Biochemist: The target is a bacterial cupin domain-containing protein, or possibly one domain of it. Where does the minibinder sit?

Structural biologist: On a largely hydrophobic face of beta strands and neighboring loops. All structures and outcomes here are computed, with no laboratory measurement behind them.

Biochemist: The target sequence is MQLNTRGIVMRTWVRSSQTNRQYSSVEFLIGPKQMGPPPHVHRDLDEIMFVLSGTVSVLVEETVYTVPAGGWHLRPHGLVHTFWNATDAPAHYVDMYFNQNFEDFLEELNGKILADMEKYKLTPADPGIAKRWADLDRRFGITTFFDQRQPLIDKYGLKA

The starting binder is MSFDYERLSKIARKIFKFFYEEGKEAIENGDDSEEILEFFKRQMLYLAAAILMAESKSSKPNEVIKPDEEEKKSAALKIIKEIK

A model of the two together, with the target as the first chain:
Amino acid sequence: MQLNTRGIVMRTWVRSSQTNRQYSSVEFLIGPKQMGPPPHVHRDLDEIMFVLSGTVSVLVEETVYTVPAGGWHLRPHGLVHTFWNATDAPAHYVDMYFNQNFEDFLEELNGKILADMEKYKLTPADPGIAKRWADLDRRFGITTFFDQRQPLIDKYGLKA
Amino acid sequence: MSFDYERLSKIARKIFKFFYEEGKEAIENGDDSEEILEFFKRQMLYLAAAILMAESKSSKPNEVIKPDEEEKKSAALKIIKEIK
């Protein structure tokens, strides 16, 4: 199933159920100047980004990394991170997820919570949205720093 | 705290073997369309690169690396040899 929320398109390639719950991979297309999710940290998920075309900026803790086409970037659990496309061209990448069915998280977040935000013109500050997002984060061992997204948008001139 | 590269490598090798065996089975069963075989090959190349990263210790967490296609293919062939 292909999902498109906040200018980010995702399509699951490999589901964790196909690999004895150990691995999944998800294809992403992120539009020009598009901010990604709020900064967040995973308790358990390790992931590798592989950029197919374009360039993705990735913030890990205090450091911004630029991942070009053909580039790889390992993000171990326990580090606060986010990403965005700072360029005028779309970026196409694959995330490889290890040790957690993170494709299910992404489908619920993008396909339900963010979709309802768009449909009903709500924000993460809406009490219903906030509760649903917090419950989802808890189930997947994620902490999301919602207030840290807008300063990055402002700093880098990104689309919300 | 140091990242557990050995654990990452072990998992990636297990999943690489899974896709290798699935590809062989698809060929044996005649379910081997070009699209299906390319999908399996692509997954194996990604996993070989992850294994190369984890085992070479030339990459560090949060370091951007850019292995070329020959490096990925060489790693995949080496892993296939080890499976046999």

Each variant makes substitutions in the working design, the best binder so far. Would Y46->R loosen its grip?

Structural biologist: Yes, the predicted grip loosens. Binder Y46, in the second helix, lies against target W13, F50 and M96. With arginine, the binder cannot be placed reliably, probably because a charge suits that greasy patch poorly.

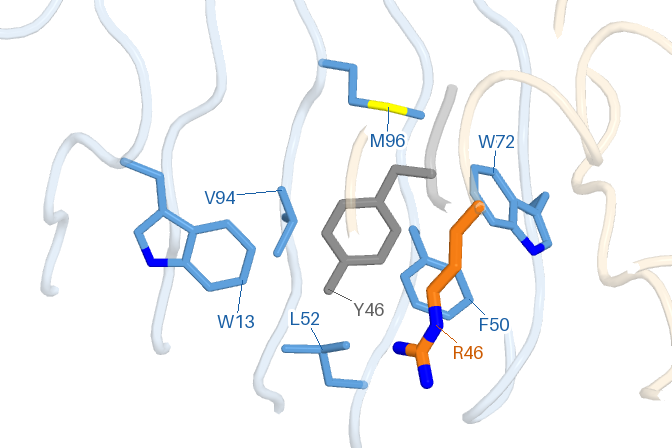
Y46->R overlaid on the earlier pose near target W13, F50 and M96, with the old side chain gray, the new orange and target residues blue. In every panel, a dashed line is a polar contact in that particular model; the text goes by what most predictions agree on, which may be fewer bonds.

Biochemist: Is I11->H + A49->Y tolerated?

Structural biologist: No, predicted affinity falls. The binder's first-helix I11 touches target F98, and its second-helix A49 meets target W72. The variant's placement is uncertain; either added polarity or added bulk could be responsible.

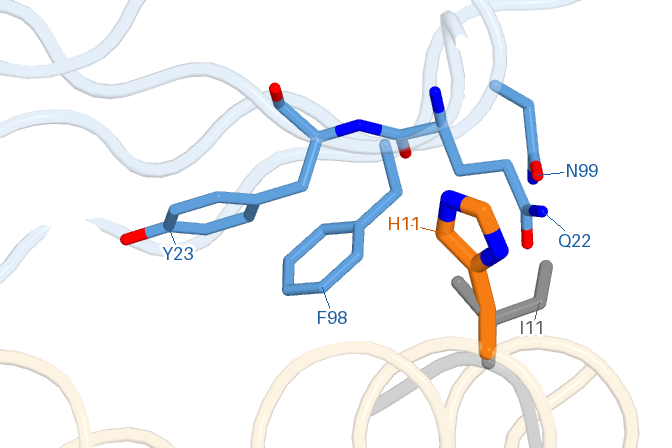
I11->H overlaid on the earlier pose near target Y23 and F98.

Biochemist: Does L8->S improve on the working design?

Structural biologist: No, modelled binding declines. Binder L8, in the first helix, rests on target F98. Small, polar serine presumably cannot cover that ring, and no dependable arrangement emerges.

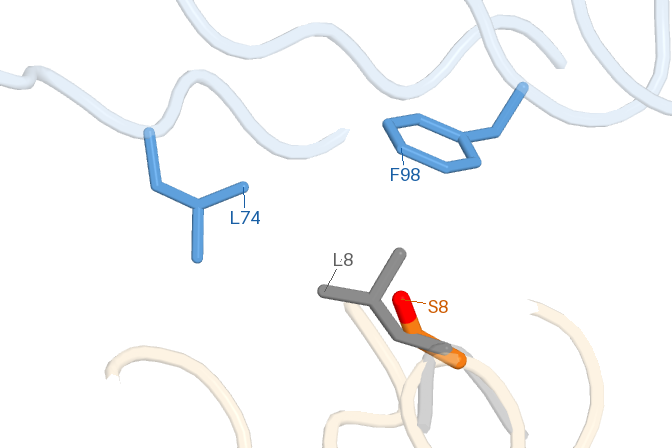
L8->S overlaid on the earlier pose near target L74 and F98.

Biochemist: Does F3->L + I15->L help, hurt or do neither?

Structural biologist: It hurts predicted binding. Binder F3, in the N-terminal loop, covers target D46, L74 and P76, while first-helix I15 meets target T19, Q22 and Y23. Both replacements stay hydrophobic, yet the docking becomes unreliable, and this pair cannot show which matters.

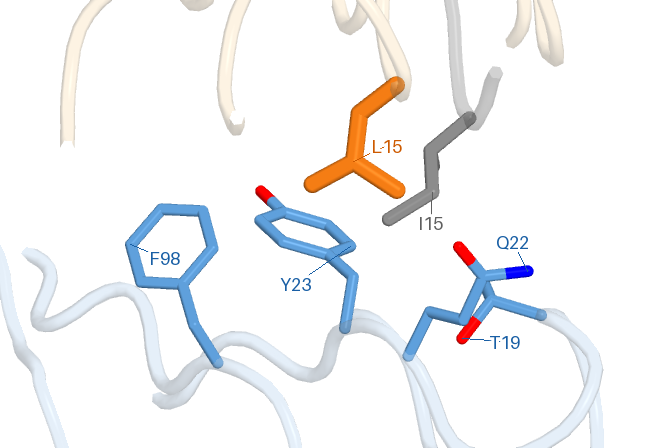
I15->L beside target T19, Q22, Y23 and F98.

Biochemist: Would Q43->S cost the binder some grip?

Structural biologist: Yes, its computed hold weakens. Binder Q43, in the second helix, touches target V14 and hydrogen-bonds to target Y23. Serine is polar too but probably too short to reach, and the complex is left ill-defined.

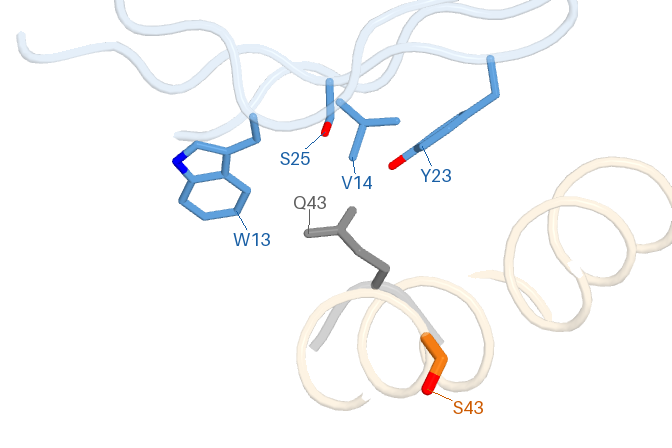
Q43->S overlaid on the earlier pose near target V14 and Y23.

Biochemist: Can the binder take L8->V + L47->A without losing affinity?

Structural biologist: No, affinity is expected to drop. These binder leucines contact target F98 and Y23, respectively. Shortening both plausibly strips hydrophobic cover from the rings, though there is no trustworthy pose to check.

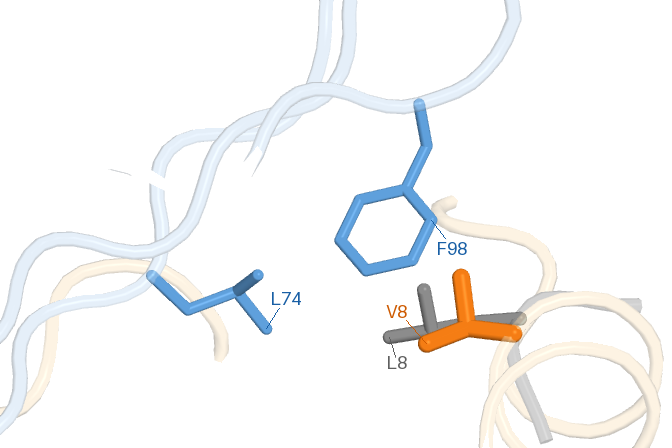
L8->V beside target L74 and F98.

Biochemist: Does P67->I bind better than the working design?

Structural biologist: Yes, predicted binding improves greatly, and this becomes the working design. Position 67, in the binder's short strand, touches target W72 before and after. Elsewhere some packing disappears, including binder I65 against that tryptophan, so the contacts alone don't explain the gain. Isoleucine favors strands and restores the backbone NH that proline lacks, which may steady this segment.

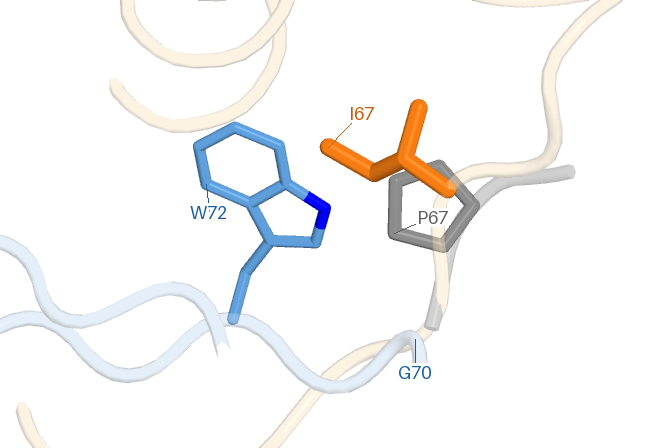
P67->I beside target G70 and W72.

Biochemist: How would you rate Y5->H + V64->L?

Structural biologist: It hurts badly in the prediction. Binder Y5, in the first helix, leans on target L74, and V64, in the loop before the strand, on target Y65 and V67. The variant finds no convincing position. A more polar ring or a longer branch could each upset the fit.

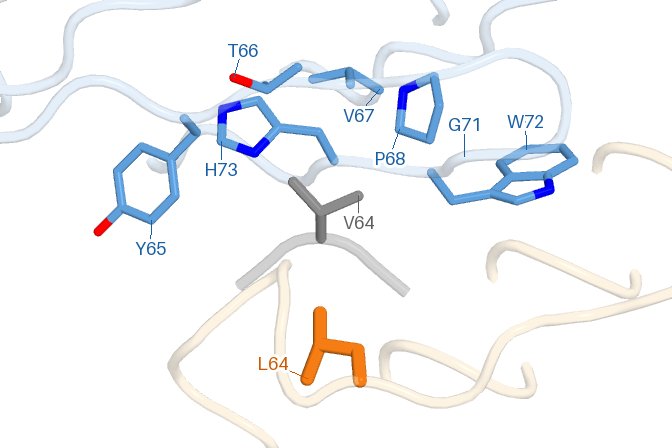
V64->L overlaid on the earlier pose near target Y65, V67 and H73.

Biochemist: Would F19->L + N62->Q weaken the hold?

Structural biologist: Yes, the modelled hold is far weaker. The binder's first-helix F19 reaches target V14, whereas leucine makes no consistent contact. Binder loop residue N62 hydrogen-bonds to target H73 and the backbone of L74. Glutamine keeps the H73 bond and reaches target L79, but loses the bonding to L74. Either loss could matter.

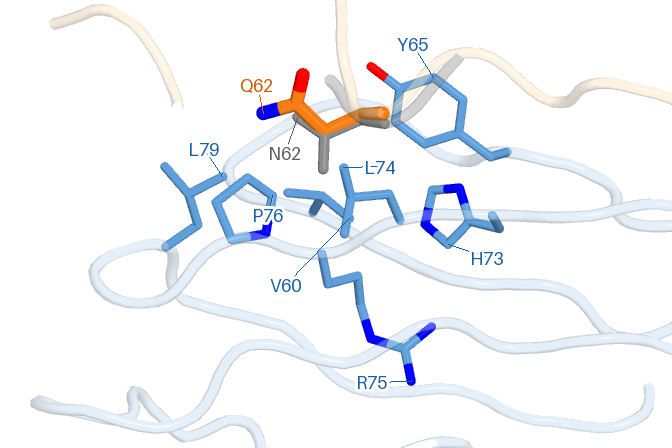
N62->Q beside target Y65, H73, L74 and L79.

Biochemist: Is affinity preserved with F18->M + M53->V?

Structural biologist: No, computed affinity falls sharply. The binder's first-helix F18 contacts target Q18 and T19, while second-helix M53 spans target I48, W72 and L74. Valine may be too short for that span, but with two substitutions and a doubtful pose, that remains a guess.

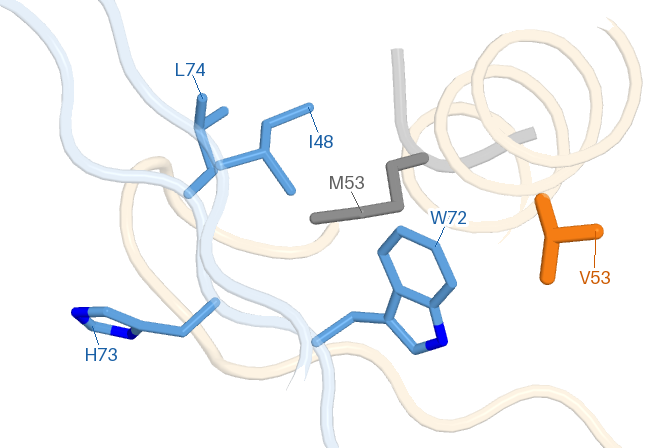
M53->V overlaid on the earlier pose near target I48, W72 and L74.

Biochemist: Is A49->E + A50->G an improvement?

Structural biologist: No, predicted binding is much poorer, with no settled docking. Binder A49 sits against target W72, and A50 only grazes target I48, M96 and F98. Glutamate brings charge to a nonpolar surface, and glycine may loosen the helix.

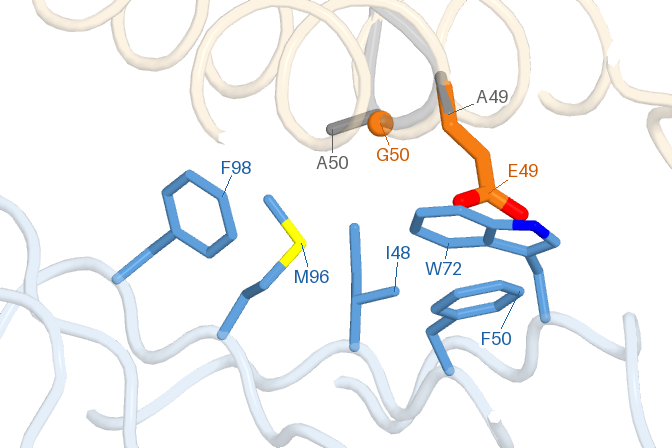
A49->E + A50->G overlaid on the earlier pose near target I48, W72, M96 and F98.

Biochemist: What is the verdict on I15->L + K66->M?

Structural biologist: Neutral for predicted binding, so the working design stands. Binder L15 keeps target T19 and Y23 and adds F98. In the binder's strand, lysine touches target G70, while methionine also reaches P68 and G71. However, binder V64 loses target Y65. New contacts need not bring a net gain.

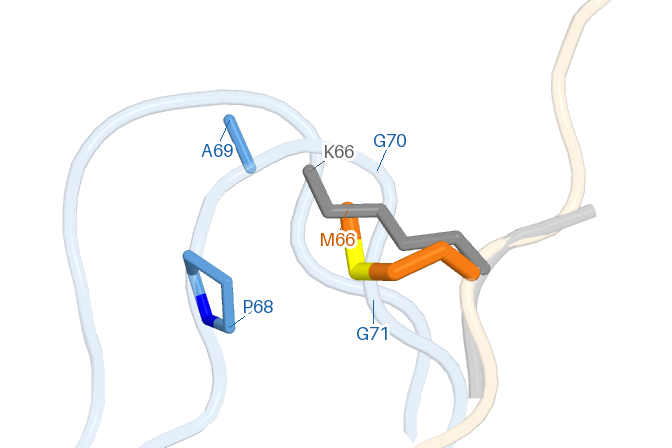
K66->M beside target P68, G70 and G71.

Biochemist: Would the grip slip with I15->L + E63->Q?

Structural biologist: No, the expected grip is about the same, and neither substitution is kept. Binder L15 again adds target F98, though binder I11 loses it. The binder's loop position 63 only brushes target Y65 and W72, charged or not. Since leucine seems acceptable at 15, suspicion for the earlier F3->L + I15->L decline shifts toward position 3.

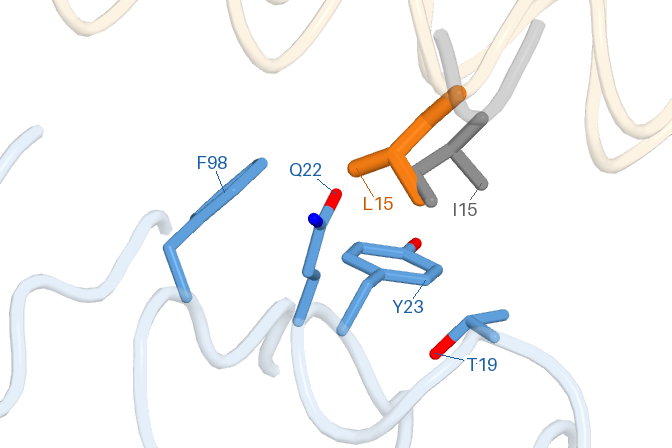
I15->L beside target T19, Y23 and F98.

Biochemist: Is F3->V tolerated?

Structural biologist: No, much of the predicted affinity is lost. Valine retains target L74 and P76 but no longer reaches D46, and binder N62 loses a hydrogen bond to the target L74 backbone. A small branched side chain apparently cannot replace the broad ring.

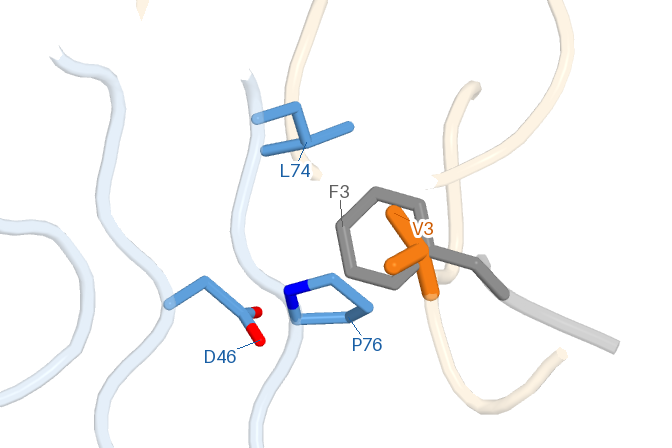
F3->V beside target D46, L74 and P76.

Biochemist: Does A49->G outdo the working design?

Structural biologist: No, modelled binding is on a par, so alanine stays. Glycine hardly meets target W72, and binder Y46 loses that ring too, while binder I67 gains a backbone hydrogen bond with target G70. The methyl seems dispensable, although both variants with larger residues here fared worse, each alongside another substitution.

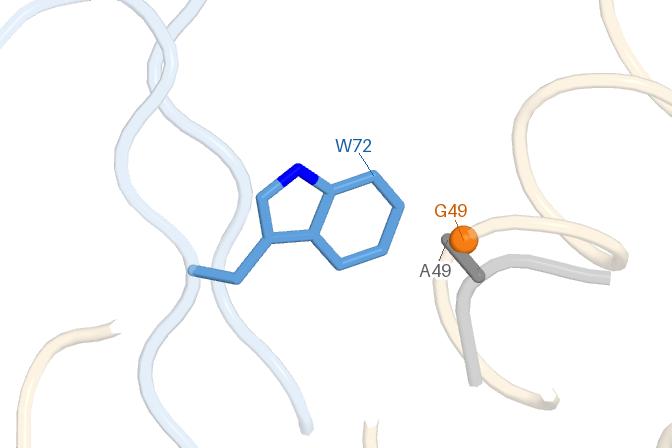
A49->G beside target W72.

Biochemist: Is F3->M helpful, harmful or neutral?

Structural biologist: Harmful to computed binding, though less so than valine. Methionine reaches target D46, L74 and P76 just as phenylalanine does, so its partners don't explain the decline. Together with the valine and leucine variants, this suggests that a flat, rigid ring fits best.

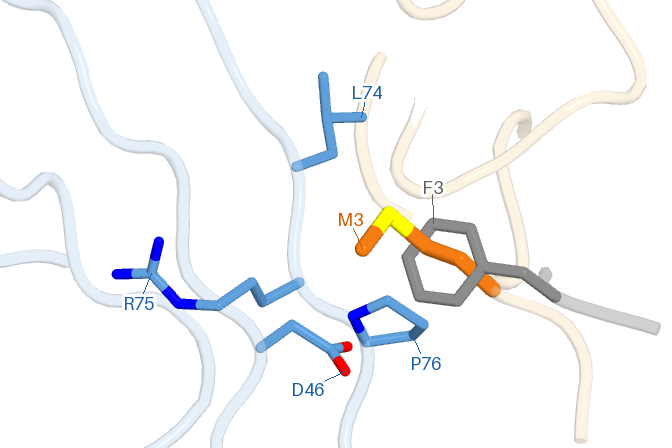
F3->M beside target D46, L74 and P76.

Biochemist: Would F18->L + K72->M lose grip?

Structural biologist: No, the predicted grip tightens, and both substitutions enter the working design. Binder L18 keeps target T19 but gives up Q18. In the binder's third helix, K72 only skims target F50 and W72, whereas methionine settles against the tryptophan. Binder P61 also gains target L74. An uncharged chain beside that ring is a plausible benefit, but neither substitution is tested alone.

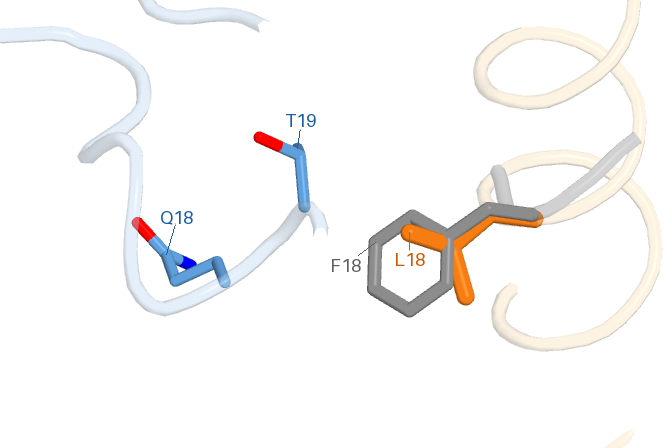
F18->L beside target Q18 and T19.

Biochemist: Does affinity survive S2->N + Y46->R?

Structural biologist: No, predicted affinity drops steeply, and the placement becomes uncertain. Binder S2, in the N-terminal loop, has no lasting target contact, whereas Y46 lies among target W13, F50, W72 and M96. Arginine is the likelier cause, since it also hurts the starting design on its own.

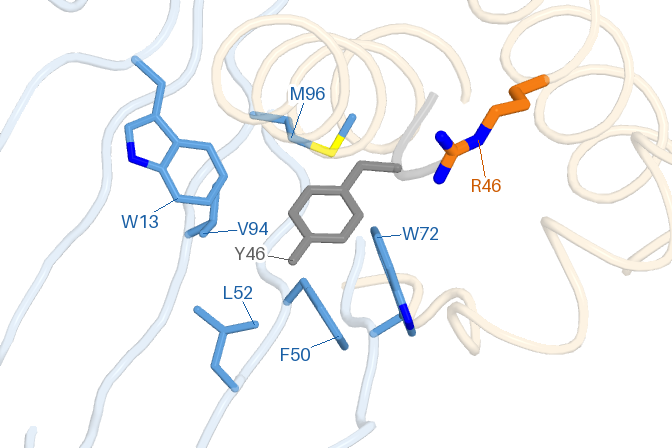
Y46->R overlaid on the earlier pose near target W13, F50, W72 and M96.

Biochemist: Which design is best overall?

Structural biologist: The one carrying P67->I + F18->L + K72->M. Its predicted binding is far better than the start's, and its interface is modelled with confidence.

Its sequence is MSFDYERLSKIARKIFKLFYEEGKEAIENGDDSEEILEFFKRQMLYLAAAILMAESKSSKPNEVIKIDEEEMKSAALKIIKEIK

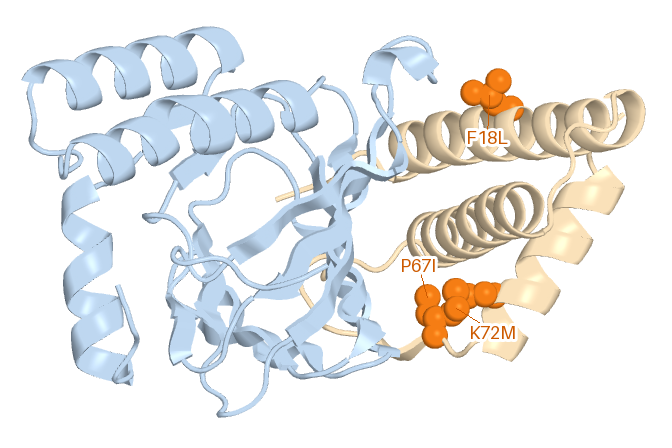
The final complex, with the target pale blue, the binder pale orange and side chains that differ from the start as orange spheres.

Biochemist: So what does this target want from a binder?

Structural biologist: The predictions favor broad hydrophobic cover, with aromatic rings at two binder positions: F3 over target D46, L74 and P76, and Y46 among target W13, F50, W72 and M96. They also favor leucine at binder 8 against target F98, glutamine over serine at 43, and strand-friendly isoleucine at 67 against target W72, beside the backbone pairing made by binder I65.

Paired substitutions give less certain support for methionines at binder 53 and 72 around that tryptophan, leucine at 18, hydrophobic residues at 11, 19, 47 and 64, and asparagine at 62 bonding to the target backbone. Binder positions 15, 63 and 66 appear to allow some variation, and 49 accepts alanine or glycine.

The predictions argue against putting charge into the hydrophobic center, shortening side chains that reach the target's rings, or replacing the binder's F3 ring with an aliphatic chain, even one that touches the same residues.